The target is a nitroreductase from the Terrabacteria group, possibly a single domain of the full protein.

Target sequence: MSRYRRSKVPTAPVMMGFPTVVLTTVGARTGVERTHMLGGFPDGDDAWLIVASKAGAATHPAWFINLAKKPDQIWLEVGNRKLRVVADSLQGKEREQALARIAEVAPRYGEYPKKTDREIPVIRLTPAG

The binder is a 63-residue helical minibinder that starts as: SDLEKAKKLIEEIDSDDEEESEKLMKKVKKIILKAGPALLEKLEKEKSKSGSYKFMLKVIFPN

The site on the target includes a helix running from Ala62 to Lys69, a strand from Ala87 to Ser89, and loops around Arg29, Lys54, His60, Gln91 and Glu119. Every binding outcome here comes from a predicted interface, so structures and results alike are computed, not measured. Each mutant edits the working design, meaning the best binder so far, and is compared with it.

With Ile13→Trp, in a binder loop, predicted affinity falls. Neither the starting binder nor this mutant has a reliable position on the target, so contacts cannot tell us why the larger side chain does worse.

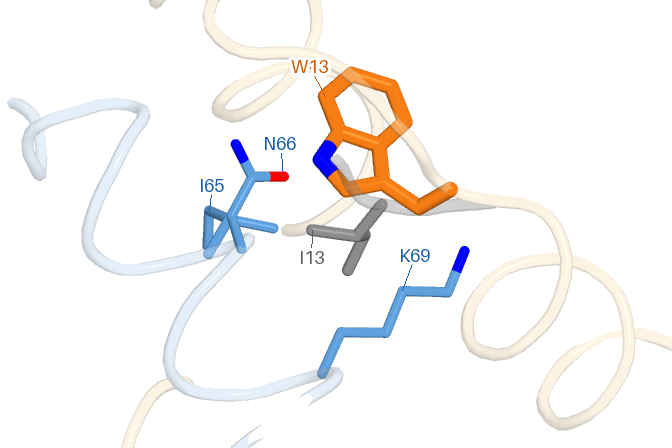
Ile13→Trp near target Ile65, Asn66 and Lys69, with the old binder laid onto the new pose, the old side chain gray, the new one orange and target residues blue. Dashes in these pictures mark polar contacts in a single prediction; only those that persist from model to model count as bonds in the text.

Lys58→Asp, in helix 4, is also expected to hurt. A long positive side chain becomes a short negative one, but with both poses uncertain, no particular interaction can be blamed. Lys58 stays.

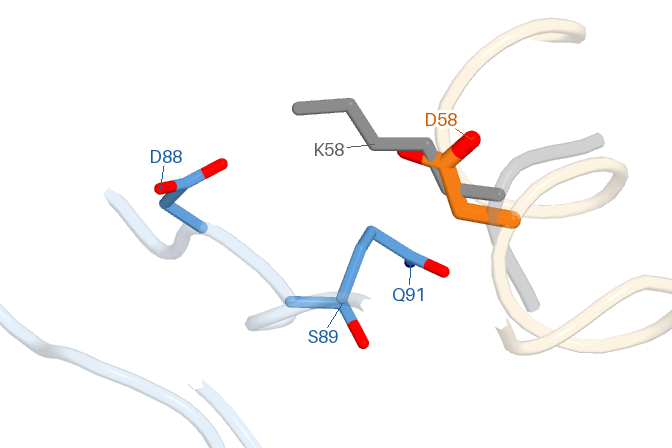
Lys58→Asp with target Asp88, Ser89 and Gln91.

The loop edit Asp16→Gln raises predicted affinity. The binder now takes up a well-defined pose, in which Gln16 just grazes target Thr30. So light a contact hardly explains the gain, which may owe more to removing a charge or changing the loop's preferred shape. Gln16 enters the working design.

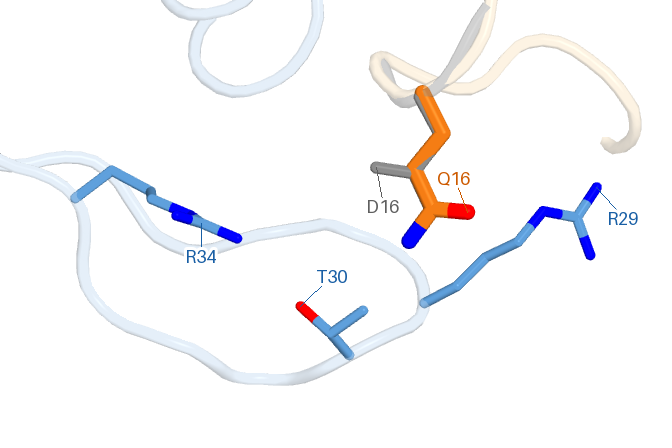
Asp16→Gln with target Arg29, Thr30 and Arg34.

With Glu11→Lys, in helix 1, predicted affinity rises again. The backbone of Glu11 hydrogen-bonds to target Lys69, whereas Lys11 has no lasting contact. Binder Ile10, Asp14 and Ser15 also lose contacts with target Lys69, Arg29 and Ala62, respectively. In exchange, binder Ser21 and the Gln16 backbone hydrogen-bond to target Lys69, and binder Glu18 to target Asn66. The benefit probably lies in this rearrangement, and Lys11 is carried forward.

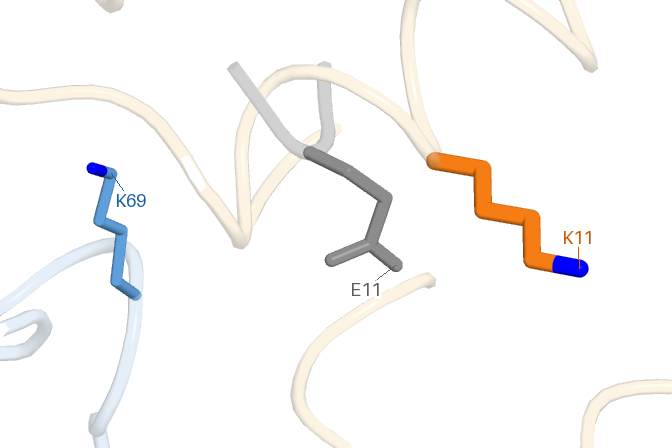
Glu11→Lys beside target Lys69.

Met56→Lys, in helix 4, sharply lowers predicted affinity. The methionine rests against target Ala68 and Lys69, and the mutant has no dependable pose. A likely reason is that lysine puts a charge where nonpolar packing is needed, right beside another lysine. Met56 is kept.

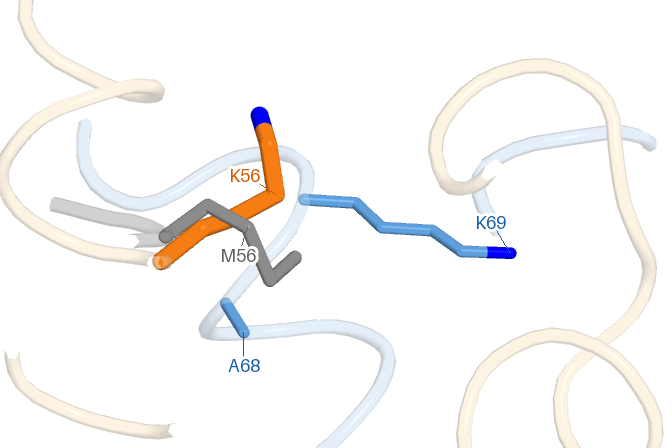
Met56→Lys with target Ala68 and Lys69.

Glu22→Met, in helix 2, is expected to hurt a great deal. Glu22 lies against target Thr59 and His60 and hydrogen-bonds to the His60 backbone. Methionine keeps that packing and reaches target Ile65, but gives up the hydrogen bond. In this background the added packing apparently fails to repay the loss, and the mutant is set aside.

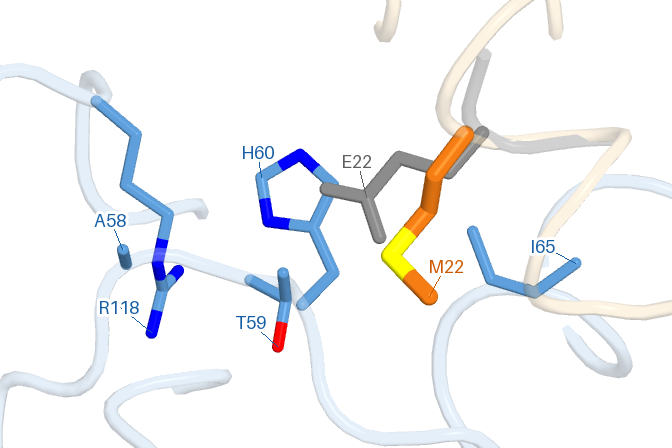
Glu22→Met with target Thr59, His60, Ile65 and Arg118.

For Glu18→Trp + Lys58→Arg, predicted affinity falls steeply. In the working design, Glu18 in helix 2 touches target Ala62 and Ile65 and hydrogen-bonds to Asn66, while Lys58 forms a salt bridge with target Asp88 and contacts Gln91. The mutant cannot be placed with confidence. Tryptophan may be too bulky against the target helix, but either edit could be responsible, and neither is kept.

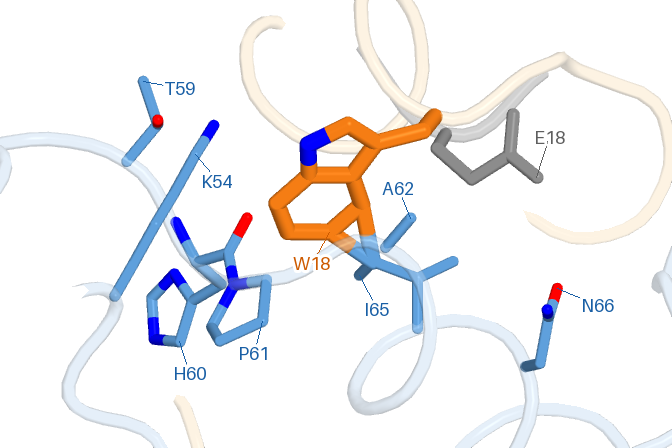
Glu18→Trp with target Lys54, Ala62, Ile65 and Asn66.

Glu19→Lys, in helix 2, brings a large fall in predicted affinity. Neither residue holds a contact with the target, although binder Asn63 loses its hydrogen bond to target Glu119. The contacts do little to explain so large an effect. Glu19 remains.

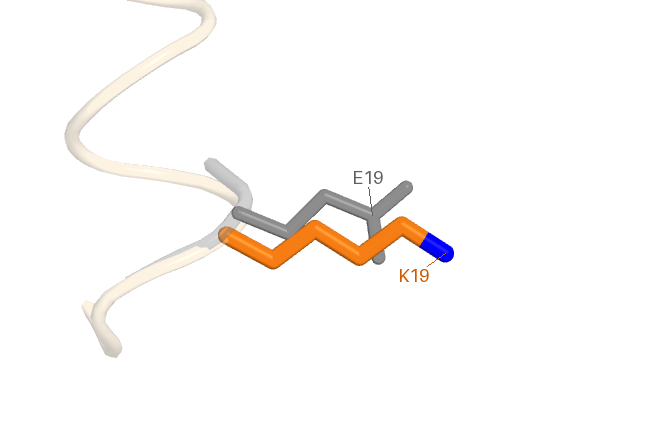
Glu19→Lys, with no target residue near enough to draw.

Glu22→Leu + Pro62→Thr is expected to hurt badly and is discarded. Leucine cannot reproduce the hydrogen bond from Glu22 to the backbone of target His60. Pro62, in the binder's tail, sits against target Glu119 and shares a backbone hydrogen bond with Gly92, an arrangement that a more flexible threonine might loosen. The mutant's pose is uncertain, and the two effects cannot be separated.

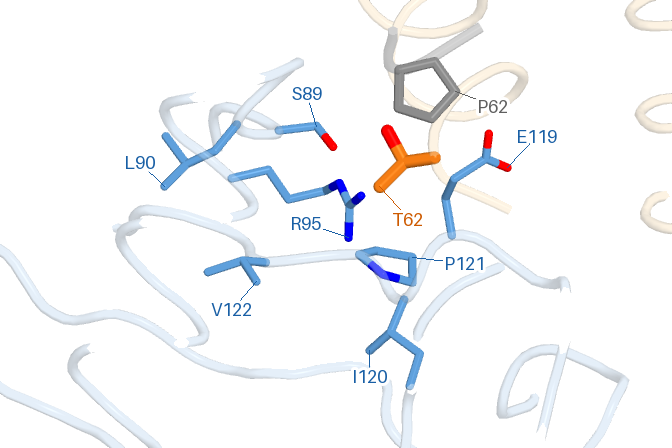
Pro62→Thr laid onto the earlier design's pose, near target Leu90, Arg95, Glu119 and Pro121.

With Lys11→Glu + Glu22→Met, predicted affinity rises. The pose shifts, and Met22 now lies against target Thr59, His60 and Arg118. The backbones of binder Ile10 and Glu11 regain their hydrogen bonds to target Lys69, and binder Asp14 returns to target Arg29. The hydrogen bonds that binder Gln16, Glu18 and Ser21 gained alongside Lys11 disappear.

Met22 is therefore expected to hurt with Lys11 but help with Glu11, perhaps because the shifted pose offers it a better seat. An edit's value can depend on the rest of the sequence. Both edits pass into the working design.

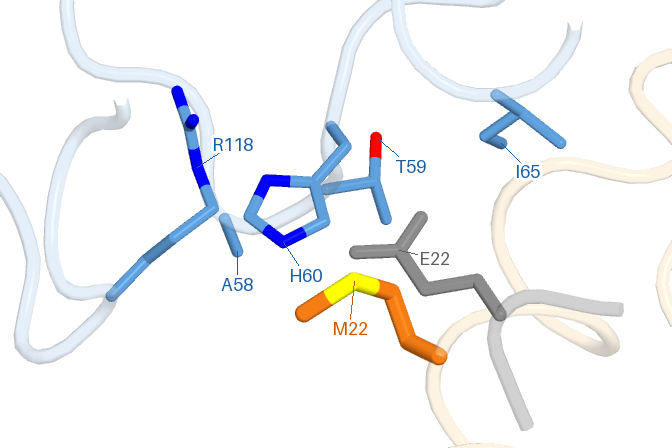
Glu22→Met with target Thr59, His60, Ile65 and Arg118.

Phe55→Ala, in helix 4, sends predicted affinity far down. The ring nestles among target Leu67, Ala68, Pro71, Ala87, Asp88 and Ser89, spanning helix and strand. A methyl group cannot fill that space, which probably explains why the mutant finds no settled pose. Phe55 stays.

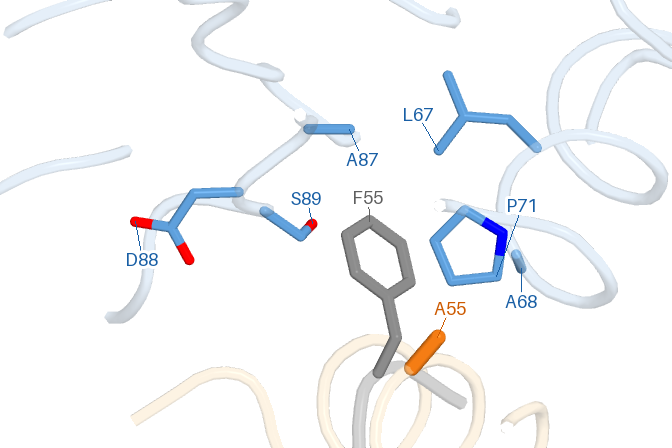
Phe55→Ala laid onto the earlier design's pose, among target Leu67, Ala68, Pro71, Ala87, Asp88 and Ser89.

Glu18→Asp + Pro62→Glu is expected to hurt severely. Glu18 now forms a salt bridge with target Lys54, hydrogen-bonds to Thr59 and the Ala62 backbone, and rests on Pro61, Ala62 and Ile65. Aspartate keeps the charge but may lack the reach, while glutamate in place of Pro62 could repel target Glu119. Either might account for the mutant's ill-defined pose, and neither is adopted.

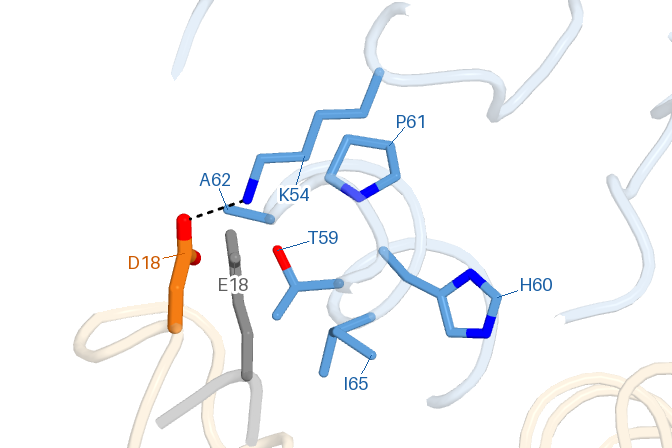
Glu18→Asp with target Lys54, Thr59, Pro61, Ala62 and Ile65.

With Asp14→Asn + Glu18→Arg, predicted affinity falls heavily. Asp14 lies against target Arg29 and hydrogen-bonds to its backbone, whereas Asn14 only brushes target Ile65. Arg18 retains some packing but faces target Lys54 with a like charge. Both changes plausibly contribute, and the working design stands.

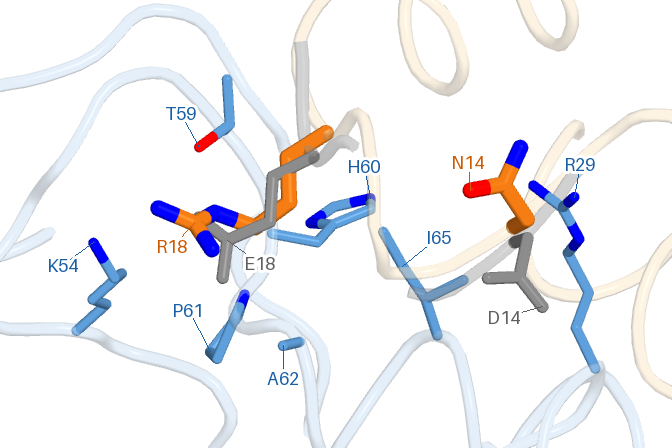
Asp14→Asn + Glu18→Arg with target Arg29, Lys54, Thr59, Ala62 and Ile65.

Gln16→Arg greatly lowers predicted affinity. Gln16 makes only glancing contact with target Arg29 and Thr30, yet the mutant has no reliable pose. A larger, positive side chain may be unwelcome beside that arginine. Charge attraction cannot be the whole story, however, because neutral glutamine also outperforms the original aspartate. Gln16 is retained.

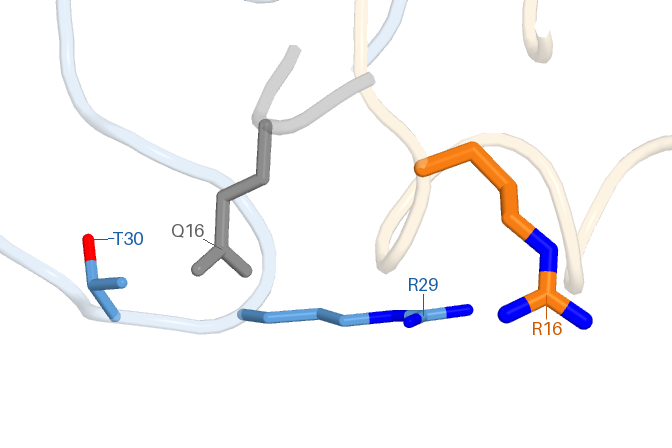
Gln16→Arg laid onto the earlier design's pose, beside target Arg29 and Thr30.

Glu18→Lys is expected to hurt. Lysine still lies against target Thr59, Pro61, Ala62 and Ile65, but the hydrogen bonds vanish and the salt bridge with target Lys54 becomes a meeting of like charges. As a single edit, this gives the clearest evidence that the carboxylate matters beyond the packing of the side chain. Glu18 stays.

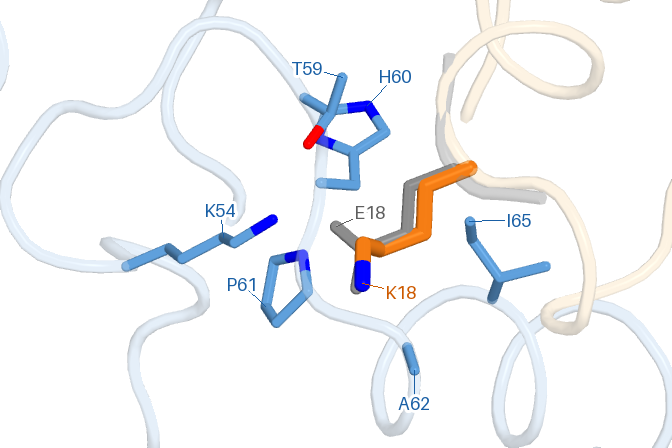
Glu18→Lys with target Lys54, Thr59, Pro61, Ala62 and Ile65.

With Asn63→Tyr, at the binder's C-terminus, predicted affinity falls. Asparagine only skims target Gln91, Gly92 and Glu119, while tyrosine leans on Glu119 and hydrogen-bonds through its backbone to Gln91. These firmer contacts do not explain the result, a reminder that added contact need not improve a design. Asn63 is kept.

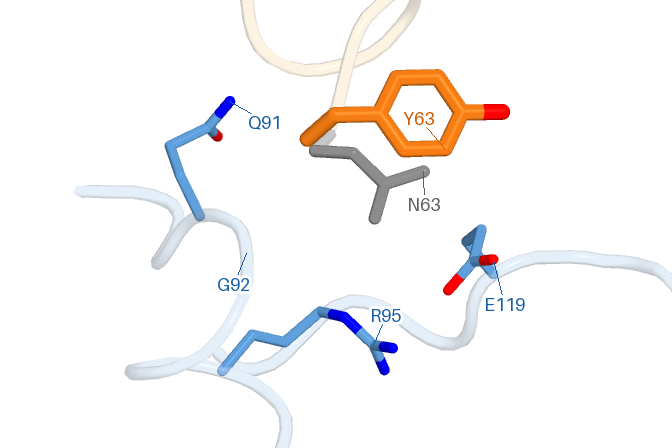
Asn63→Tyr with target Gln91, Gly92, Arg95 and Glu119.

Glu12→Ile + Lys58→Arg causes a large fall in predicted affinity. In the working design, the backbone of Glu12 in helix 1 hydrogen-bonds to target Arg29, and Lys58 pairs with target Asp88 while resting on Gln91. The mutant's pose is too uncertain to show which edit does the damage, and both are dropped.

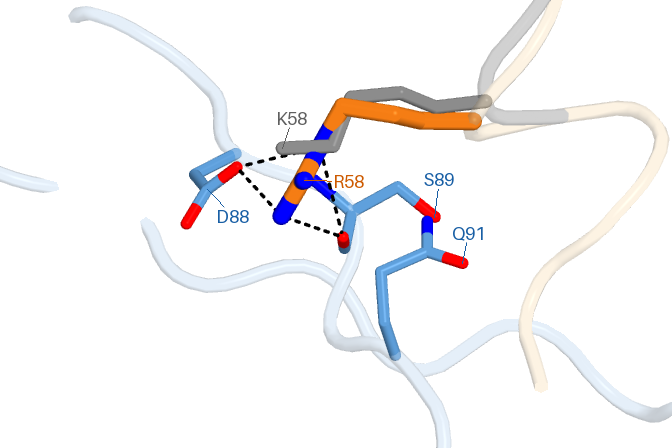
Lys58→Arg with target Asp88, Ser89 and Gln91.

Val59→Thr + Phe61→Asp is expected to hurt substantially. In helix 4, threonine touches target Phe64 as valine does. In the tail, Asp61 loses the backbone hydrogen bond that Phe61 makes to target Gln91. Binder Pro62 also loses its bond to target Gly92, and binder Met22 leaves target Arg118. Making two hydrophobic residues polar may unsettle this end of the binder, though neither edit is tested alone. The mutant is set aside.

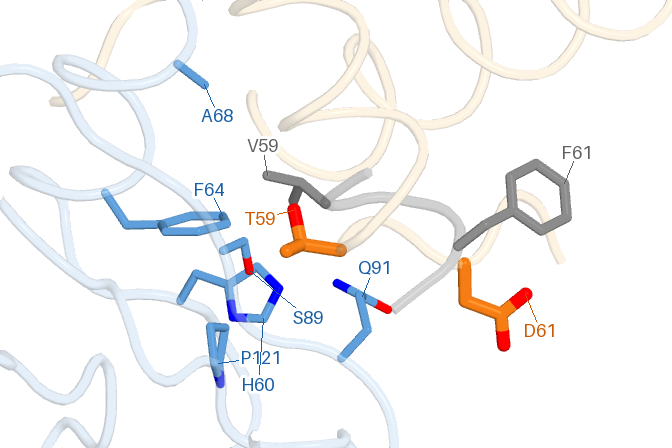
Val59→Thr + Phe61→Asp with target His60, Phe64, Ala68 and Gln91.

For Met22→Leu + Lys58→Arg, predicted affinity falls sharply. Leu22 touches target Thr59 but no longer His60 or Arg118. Arg58 keeps the salt bridge with target Asp88 and adds hydrogen bonds with Ser89 and Gln91. The lost packing is a tempting explanation, but every mutant containing Arg58 fares poorly, as does every one containing Leu22, and neither appears alone.

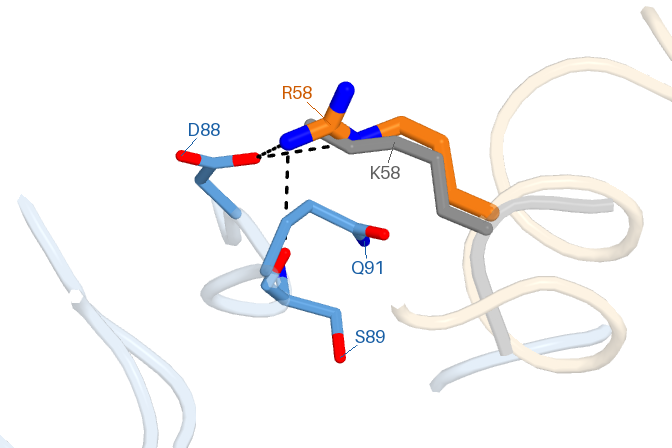
Lys58→Arg near target Asp88, Ser89 and Gln91.

The best design overall is the one produced by Lys11→Glu + Glu22→Met: SDLEKAKKLIEEIDSQDEEESMKLMKKVKKIILKAGPALLEKLEKEKSKSGSYKFMLKVIFPN

Because position 11 has returned to glutamate, this design differs from the start only by Asp16→Gln + Glu22→Met. Its predicted affinity is far higher, and its interface is modelled with confidence.

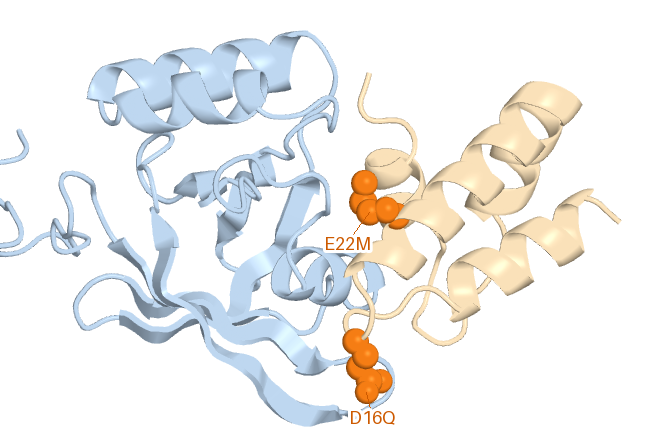
The whole final complex, with the target pale blue, the binder pale orange and the side chains changed by Asp16→Gln + Glu22→Met as orange spheres.

Against this target, the predictions favor a nonpolar face on binder helix 4: an aromatic Phe55 between the target's helix and strand, Met56 against target Ala68 and Lys69, and Val59 against target Phe64. They also favor complementary charges, with binder Glu18 meeting target Lys54 and binder Lys58 meeting target Asp88. Methionine suits position 22, beside target Thr59, His60 and Arg118, when binder position 11 is glutamate, and neutral glutamine is the best residue tried at 16. The binder's backbone carries contacts too, from residues 10 to 13 to target Lys69 and Arg29, and from Phe61 and Pro62 to target Gln91 and Gly92.

The predictions argue against shrinking binder Phe55, putting positive charge at 16, 18, 19 or 56, putting negative charge at 58, or adding bulky aromatics at 13 or 63. More tentatively, since the evidence comes only from paired edits, they favor leaving binder Glu12, Asp14, Val59, Phe61 and Pro62 as they are, and avoiding leucine at 22 and arginine at 58.